Shaping a nanobody against phosphomannomutase

Our target is phosphomannomutase from Lacipirellula parvula, possibly a single domain of it: MNAAVATYSVPRTFAELPYTHSWLQICQHAERLGRAEITEFDTNLEGTWLRFECDGYQFSVGECGSRVQLTVNDSDCRAELLVEVTEHFAALLAPHMRHC

Our starting binder is a nanobody, numbered sequentially along its chain: QVQLVESGGGLVQAGDSLTLSCAASGRTFNTLQMGWFRQHPGKEREFVASILWFSGTTYYADSVKGRFTISRDDVKNMVYLQMNSLKPEDTAVYYCAASNGTIRGDRPRGKAYWGQGTQVTVSS

The predicted pose of the binder on its target:
């Protein structure tokens, strides 16, 4: 029996995107990711954040300066899922995204 | 913080219609997901319907699809449950719920706020 089965999760920022849309639009877009469920949307003096669960992993969208950061709670999350999530949110920003 | 008050419950006959209302007050109503749950005597609270604020998407338990309709009025801070073709098995205490996460299953995913409940009794 492995006593460390209560998983050790290391959050990982895997993308940054331009913050050019309202949080309403960002949340609406997260709901359109059909396997996702929002687990928290909130705001305080430190900022605004959105958390959602997808395929058993917890993701966060948070303000960082003039950009938003995409973070996943487990560094072992497969790269294909990270790309899918990144591309999903990048589609919201496509008219404003230039090649970076 | 957020207070929810349900109204519109009562005793009706099978086949009748009834509209439940939920008045929401407190901070930021328009950033909360809203839904209805019900509790049959001796059972756990179960999901009935929800309306997602951000997308406007509605979800229904299979047992009420086609008969119940959820809607919201953000000007009045109200959420409604129109219940048509009521059956005796719809007898329950109905609860309005709000959450800062998705309501689509047996429990809200985020922090949840609940009303006091309103009794609906459907006699055969």
């Amino acid at each position: 029996m492995n006593a460390a089965v209560a998983t050790y999760s290391v959050p990982r920022t895997f993308a940054e995107l331009p913050y050019t849309h309202s949080w309403l639009q960002i949340c609406q877009h997260a709901e359109r990711l059909g396997r996702a469920e929002i687990t928290e949307f909130d705001t305080n003096l430190e900022g605004t954040w959105l958390r959602f669960e997808c395929d058993g992993y917890q993701f966060s969208v948070g303000e960082c300066g003039s950009r938003v950061q995409l973070t996943v709670n487990d560094s072992d999350c497969r790269a294909e899922l990270l790309v899918e999530v990144t591309e999903h949110f990048a589609a919201l920003l496509a008219p404003h995204m230039r090649h970076c | 913080q957020v207070q929810l008050v349900e109204s519109g419950g009562g005793l009706v006959q099978a086949g009748d219609s009834l509209t439940l209302s939920c008045a929401a007050s407190g901070r930021t109503f328009n950033t909360l997901q809203m839904g209805w749950f019900r509790q049959h005597p001796g059972k756990e609270r179960e999901f009935v319907a929800s309306i997602l604020w951000f997308s406007g998407t509605t979800y229904y338990a299979d047992s009420v699809k086609g008969r119940f309709t959820i809607s919201r009025d953000d000007v009045k801070n109200m959420v409604y449950l129109q219940m048509n073709s009521l059956k005796p098995e719809d007898t329950a205490v109905y609860y309005c719920a709000a959450s800062n996460g998705t309501i689509r299953g047996d429990r809200p995913r985020g922090k949840a706020y609940w009303g006091q409940g309103t009794q609906v009794t459907v006699s055969s």

Every structure and binding outcome here is a computed prediction, and none has been measured.

We begin with two swaps, F29N in the binder's CDR1 loop and T102S in CDR3, and the binder is predicted to end up binding worse. N29 grazes the target's F41, while S102 keeps threonine's backbone pairing with target I38 and adds a hydrogen bond to target E31. The binder's L32 also settles against target C27 and I38. But in CDR2, L52 loses target E31, and F54 loses target C27 and its backbone hydrogen bond to Q28. Those losses may outweigh the gains. The starting design remains our best so far, the incumbent.

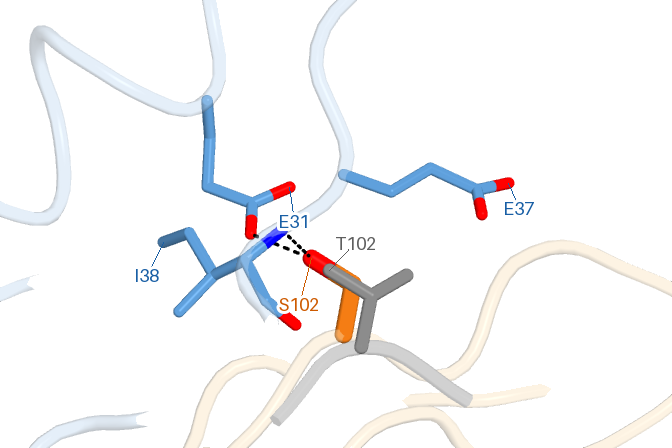
T102S beside target E31, E37 and I38, with the old side chain in gray, the new one in orange and target residues in blue. Here and below, any dashes link polar atoms that lie close in one sampled model; a bond that most other predictions lack is treated as absent in the text.

Round two brings F54I and R104W, and the predicted affinity drops far below the incumbent's. The model cannot place this binder reliably, so we reason from the old contacts. F54 spreads its ring across target L24, C27, Q28, E31, I38 and F41, a patch that isoleucine probably cannot cover. Tryptophan, meanwhile, removes a positive charge beside target E37.

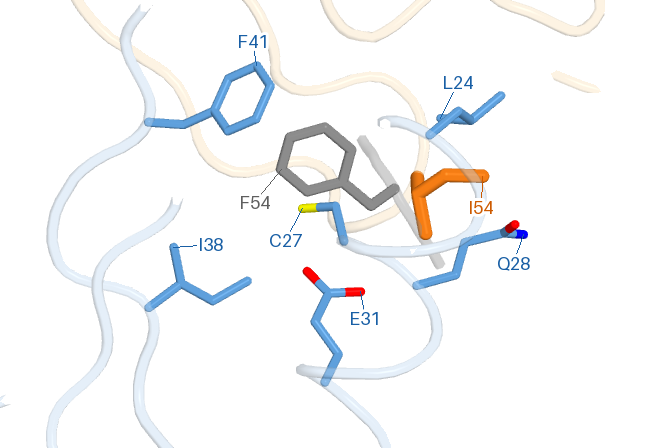
F54I with target L24, C27, Q28, E31, I38 and F41.

Under N100S and R109D, both in CDR3, predicted binding is much worse, with no dependable pose. N100 hydrogen bonds to the backbone of target F41, and serine may be too short to do the same. R109 forms salt bridges with target E37 and E53, so aspartate would turn attraction into repulsion.

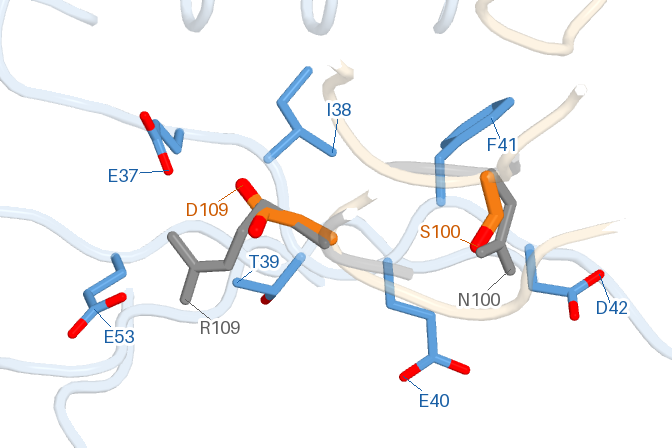
N100S and R109D laid onto the earlier pose, with target E37 through D42 and E53.

With F54L and G101Y, the predicted affinity falls steeply, and the binder's position becomes uncertain. Leucine is hydrophobic but lacks the broad face of the F54 ring. G101 skims the target strand at I38, T39 and E40, where a tyrosine may simply not fit.

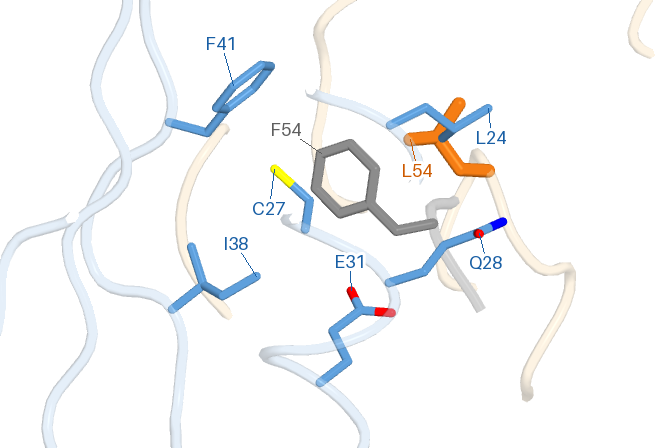
F54L laid onto the earlier pose, with target L24, C27, Q28, E31, I38 and F41.

In round five, Q33L and S55A are predicted to weaken binding greatly. The binder's Q33 and S55 both hydrogen bond to E31 on the target's helix, and neither new side chain can do that. No credible complex emerges, perhaps because that carboxylate loses its polar partners together.

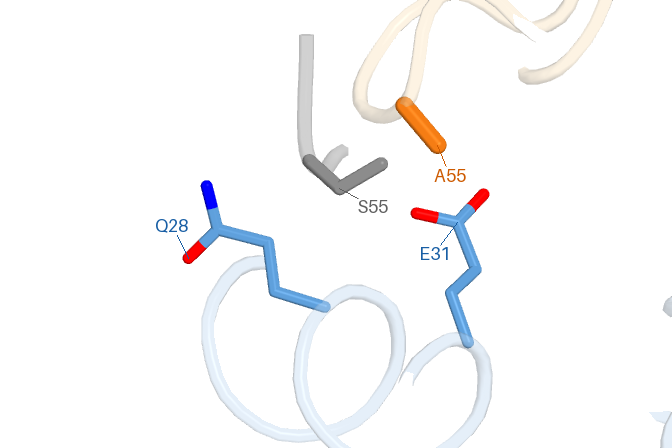
S55A with target Q28 and E31.

With R27N and R109Y, the binder is expected to bind far less tightly, and the model settles on no placement. The binder's R27 pairs with target D42, and R109 with target E37 and E53. Both replacements are neutral, so we are probably seeing the cost of stripping positive charge from an acidic surface.

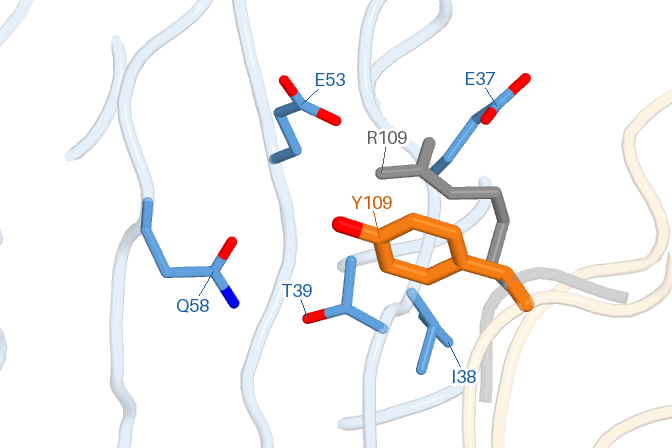
R109Y laid onto the earlier pose, with target E37, I38, T39, E53 and Q58.

As for F54P, N100P and R104G, the binder comes out far worse in the prediction, without a trustworthy pose. The ring at 54 goes, as does the arginine beside target E37. Proline also has no backbone NH and restricts the chain, which could disrupt the pairing between position 100 and target F41.

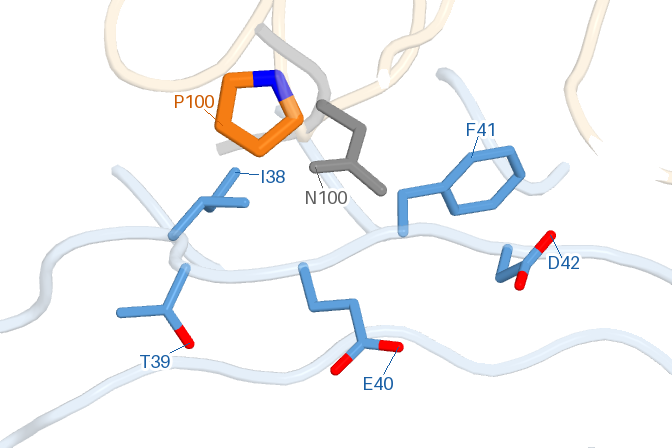
N100P with target I38 through D42.

Round eight combines R27K, L52F and G110Q, and the computed affinity shows a large decline, leaving the pose unresolved. Lysine keeps the charge facing target D42, and phenylalanine enlarges the side chain against target E31. Glutamine adds bulk where G110 just brushes target T39. Crowding there is plausible, though we cannot separate the three swaps.

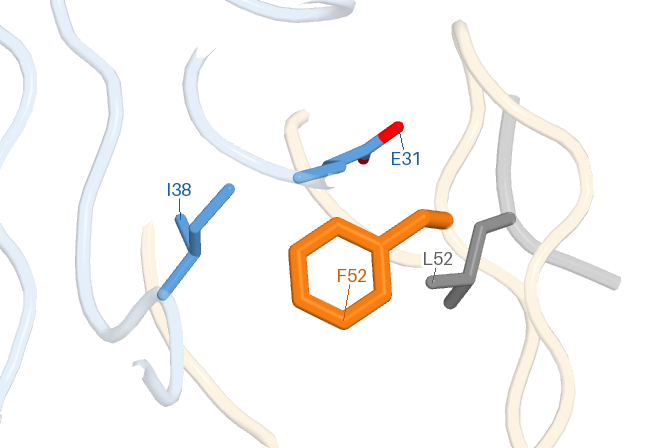
L52F with target E31 and I38.

Under F29N and L52K, predicted binding to the target is better. Where leucine only leaned on target E31, K52 also hydrogen bonds to its backbone and brings a complementary charge. N29 again grazes target F41, and the binder's L32 now nestles against target C27, I38 and F41, although F54 and S55 give up some contact with the helix. L32 gained contacts in round one too, so F29N may be resettling CDR1. Both swaps go into the new incumbent.

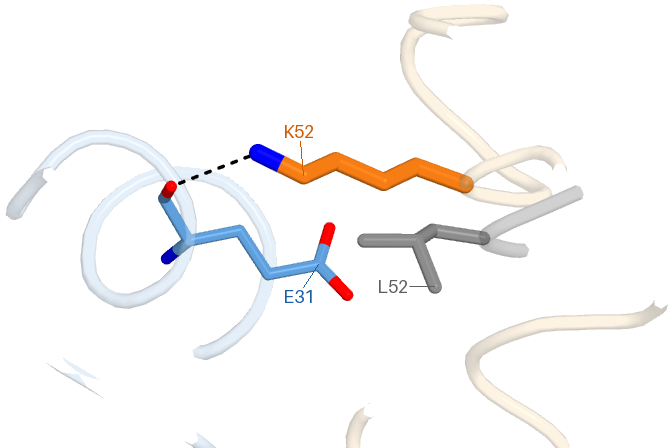
L52K with target E31.

With N100A and G110F, the predicted affinity falls a long way, and no reliable pose is found. Alanine has no side chain amide to offer the backbone of target F41. G110 lies close to target I38 and T39, so a phenyl ring could push the loop off that strand.

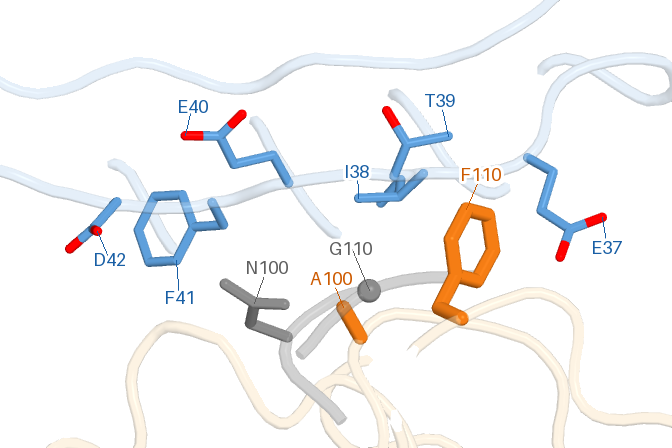
N100A and G110F with target E37 through D42.

In round eleven, N30S, Q33E and G105T are predicted to weaken binding severely, leaving the complex in doubt. The incumbent's N30 rests on target F41 and hydrogen bonds to D42, which a shorter serine may not reach. E33 would put a negative charge near target E31. G105 has no lasting target contact, so the contacts tell us little about that swap.

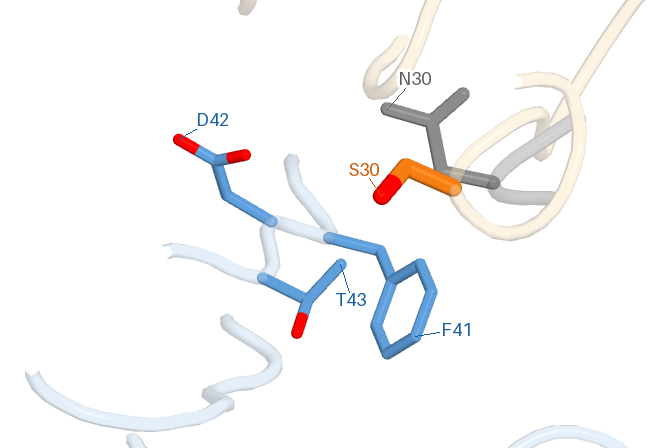
N30S with target F41, D42 and T43.

With T102S and A112T, the binder is expected to bind about as tightly as before. Serine preserves threonine's contact with target E37 and its hydrogen bonds to the I38 backbone, suggesting that the methyl group is dispensable. Position 112 makes no steady contact either way. We keep the incumbent.

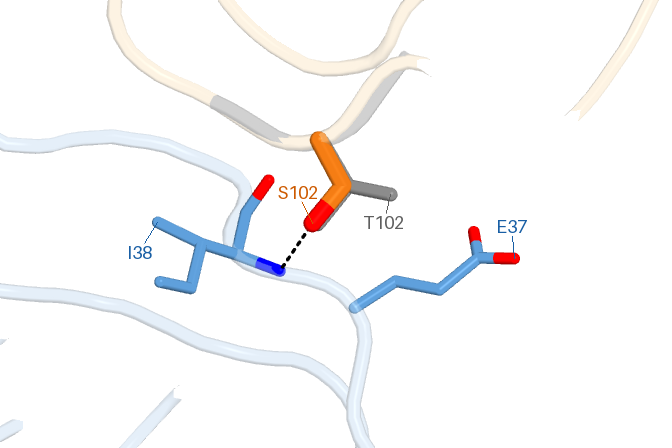
T102S with target E37 and I38.

As for Q33E and G110L, predicted binding ends up much worse, with no convincing placement. Once again, a glutamine that just brushes target E31 becomes an acid, and the glycine beside target I38 and T39 acquires a side chain. Repulsion, crowding or both could be responsible.

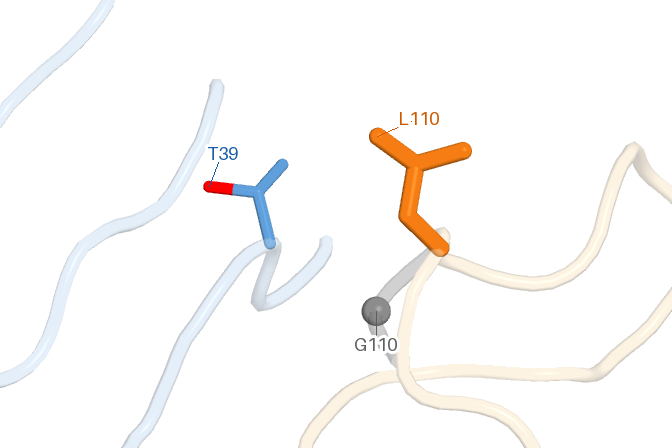
G110L laid onto the earlier pose, with target T39.

Round fourteen pairs L32F with F54L, and the computed affinity declines sharply, with the pose undetermined. The binder's L32 fits among target C27, I38 and F41, while F54 now lies against target L24 and Q28. Exchanging their side chains may overfill the first site and underfill the second.

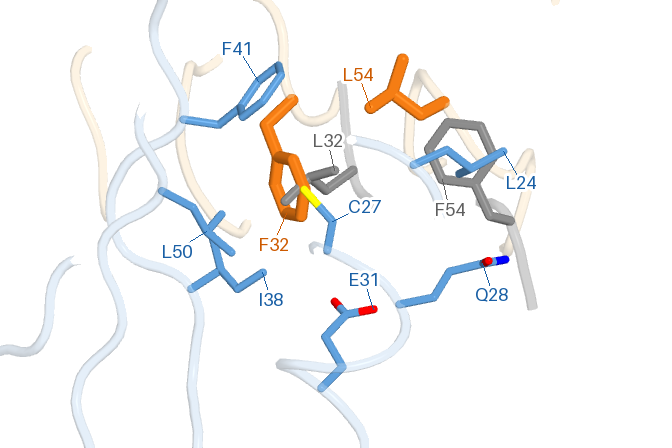
L32F and F54L with target L24, C27, Q28, E31, I38, F41 and L50.

Under R104T and R109S, predicted binding is far worse, and the model cannot position the binder. In the incumbent, R104 hydrogen bonds to the backbone of target A36 and forms a salt bridge with E37, while R109 bridges E37 and E53. Short, neutral side chains presumably lack both the reach and the charge.

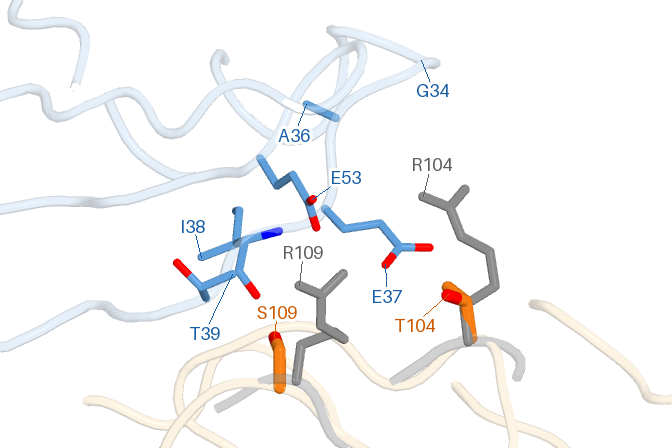
R109S and R104T laid onto the earlier pose, with target G34, A36, E37, I38, T39 and E53.

With L32Y and T102S, the predicted affinity plunges, and no secure pose remains. Serine at 102 was tolerated in round twelve, so suspicion falls on tyrosine. Its ring and hydroxyl probably suit the hydrophobic spot at target C27, I38 and F41 poorly.

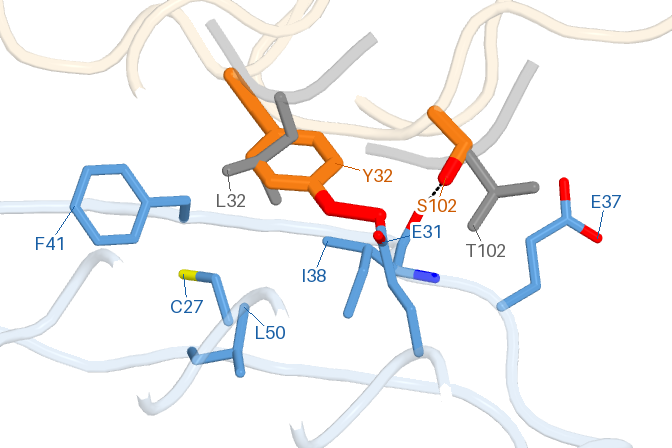
L32Y and T102S with target C27, E31, E37, I38, F41 and L50.

In round seventeen, L32F, K52Q and R104Q are predicted to weaken binding drastically, again without a dependable complex. An aromatic ring returns to position 32, and the glutamines remove positive charges beside target E31 and E37. Any of these could contribute.

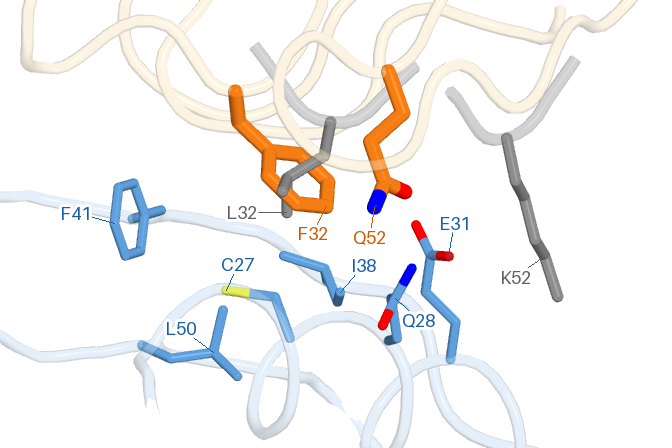
L32F and K52Q with target C27, Q28, E31, I38, F41 and L50.

With L32I, Q33A and K52Y, the binder is expected to bind more tightly. Isoleucine keeps leucine's contacts with target C27, I38 and F41. A33 lets go of the faint contact with target E31, and Y52 lies against E31 without lysine's hydrogen bond, while the binder's S55 gains a hydrogen bond to that glutamate. So position 52 apparently needs no charge, and the smaller alanine may make room for the ring. No single swap can claim the gain, and all three enter the incumbent.

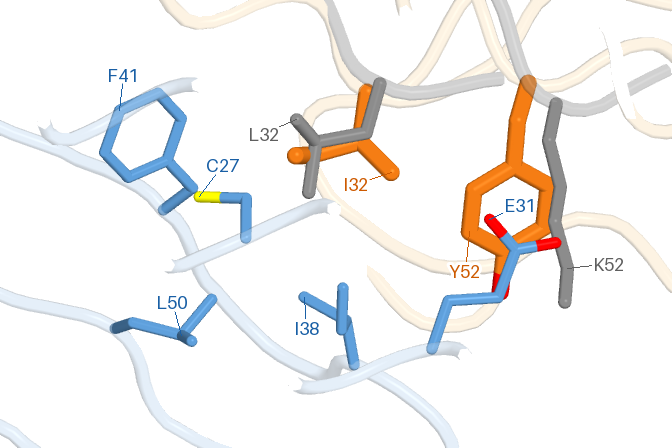
L32I and K52Y with target C27, E31, I38, F41 and L50.

As for T102S and K111R, the binder is predicted to end up binding better. S102 holds the same contacts with target E37 and I38 as threonine did, and neither lysine nor arginine at 111 steadily touches the target. The gains appear in CDR2, where F54 now presses against target E31 and both F54 and S55 add backbone hydrogen bonds to it. The local contacts do not explain that shift. We carry both swaps forward.

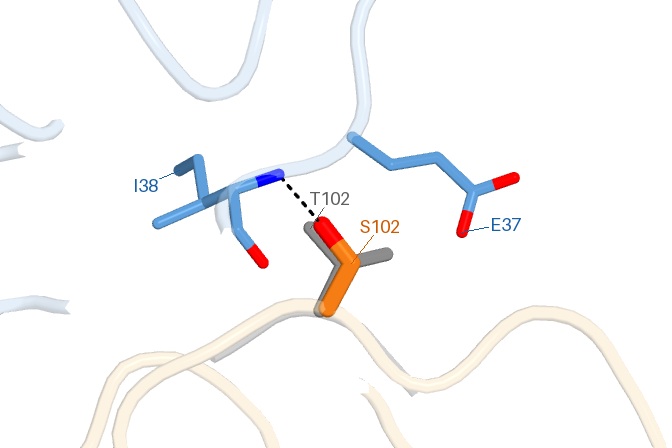
T102S with target E37 and I38.

That gives us our best design, predicted to bind far better than the start, with a confidently modelled interface. It carries F29N, L32I, Q33A, L52Y, T102S and K111R: QVQLVESGGGLVQAGDSLTLSCAASGRTNNTIAMGWFRQHPGKEREFVASIYWFSGTTYYADSVKGRFTISRDDVKNMVYLQMNSLKPEDTAVYYCAASNGSIRGDRPRGRAYWGQGTQVTVSS

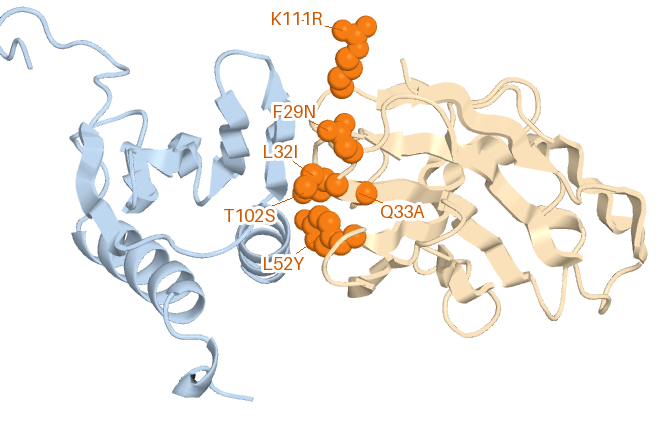
The whole final complex, with the target in pale blue, the binder in pale orange and side chains that differ from the start as orange spheres.

So what does this target want? The swaps came in groups, so these lessons are inferences. Along the target strand from E37 to F41, the predictions favor a CDR3 that pairs backbone to backbone: N100 with F41, a small hydroxyl-bearing residue at 102 with I38, and G110 with T39. They favor arginine at binder positions 104 and 109, the first reaching the backbone of target G34 and A36, the second pairing with target E37 and E53.

Around the target's helix, they favor phenylalanine at binder position 54, a leucine-sized aliphatic residue at 32 against target C27, I38 and F41, and serine at 55 to hydrogen bond with target E31. The binder's N30 serves target F41 and D42. Position 52 is more accommodating, with lysine and tyrosine each appearing in an improved design, the tyrosine alongside alanine at 33.

The predictions argue against rings at binder position 32, acids at 33 or 109, bulk at glycines 101 and 110, and giving up F54, N100 or the CDR3 arginines. They favor a binder that lies close along the strand, covers the hydrophobic patch without crowding it, and meets the surrounding acids with positive charges and hydrogen bond donors.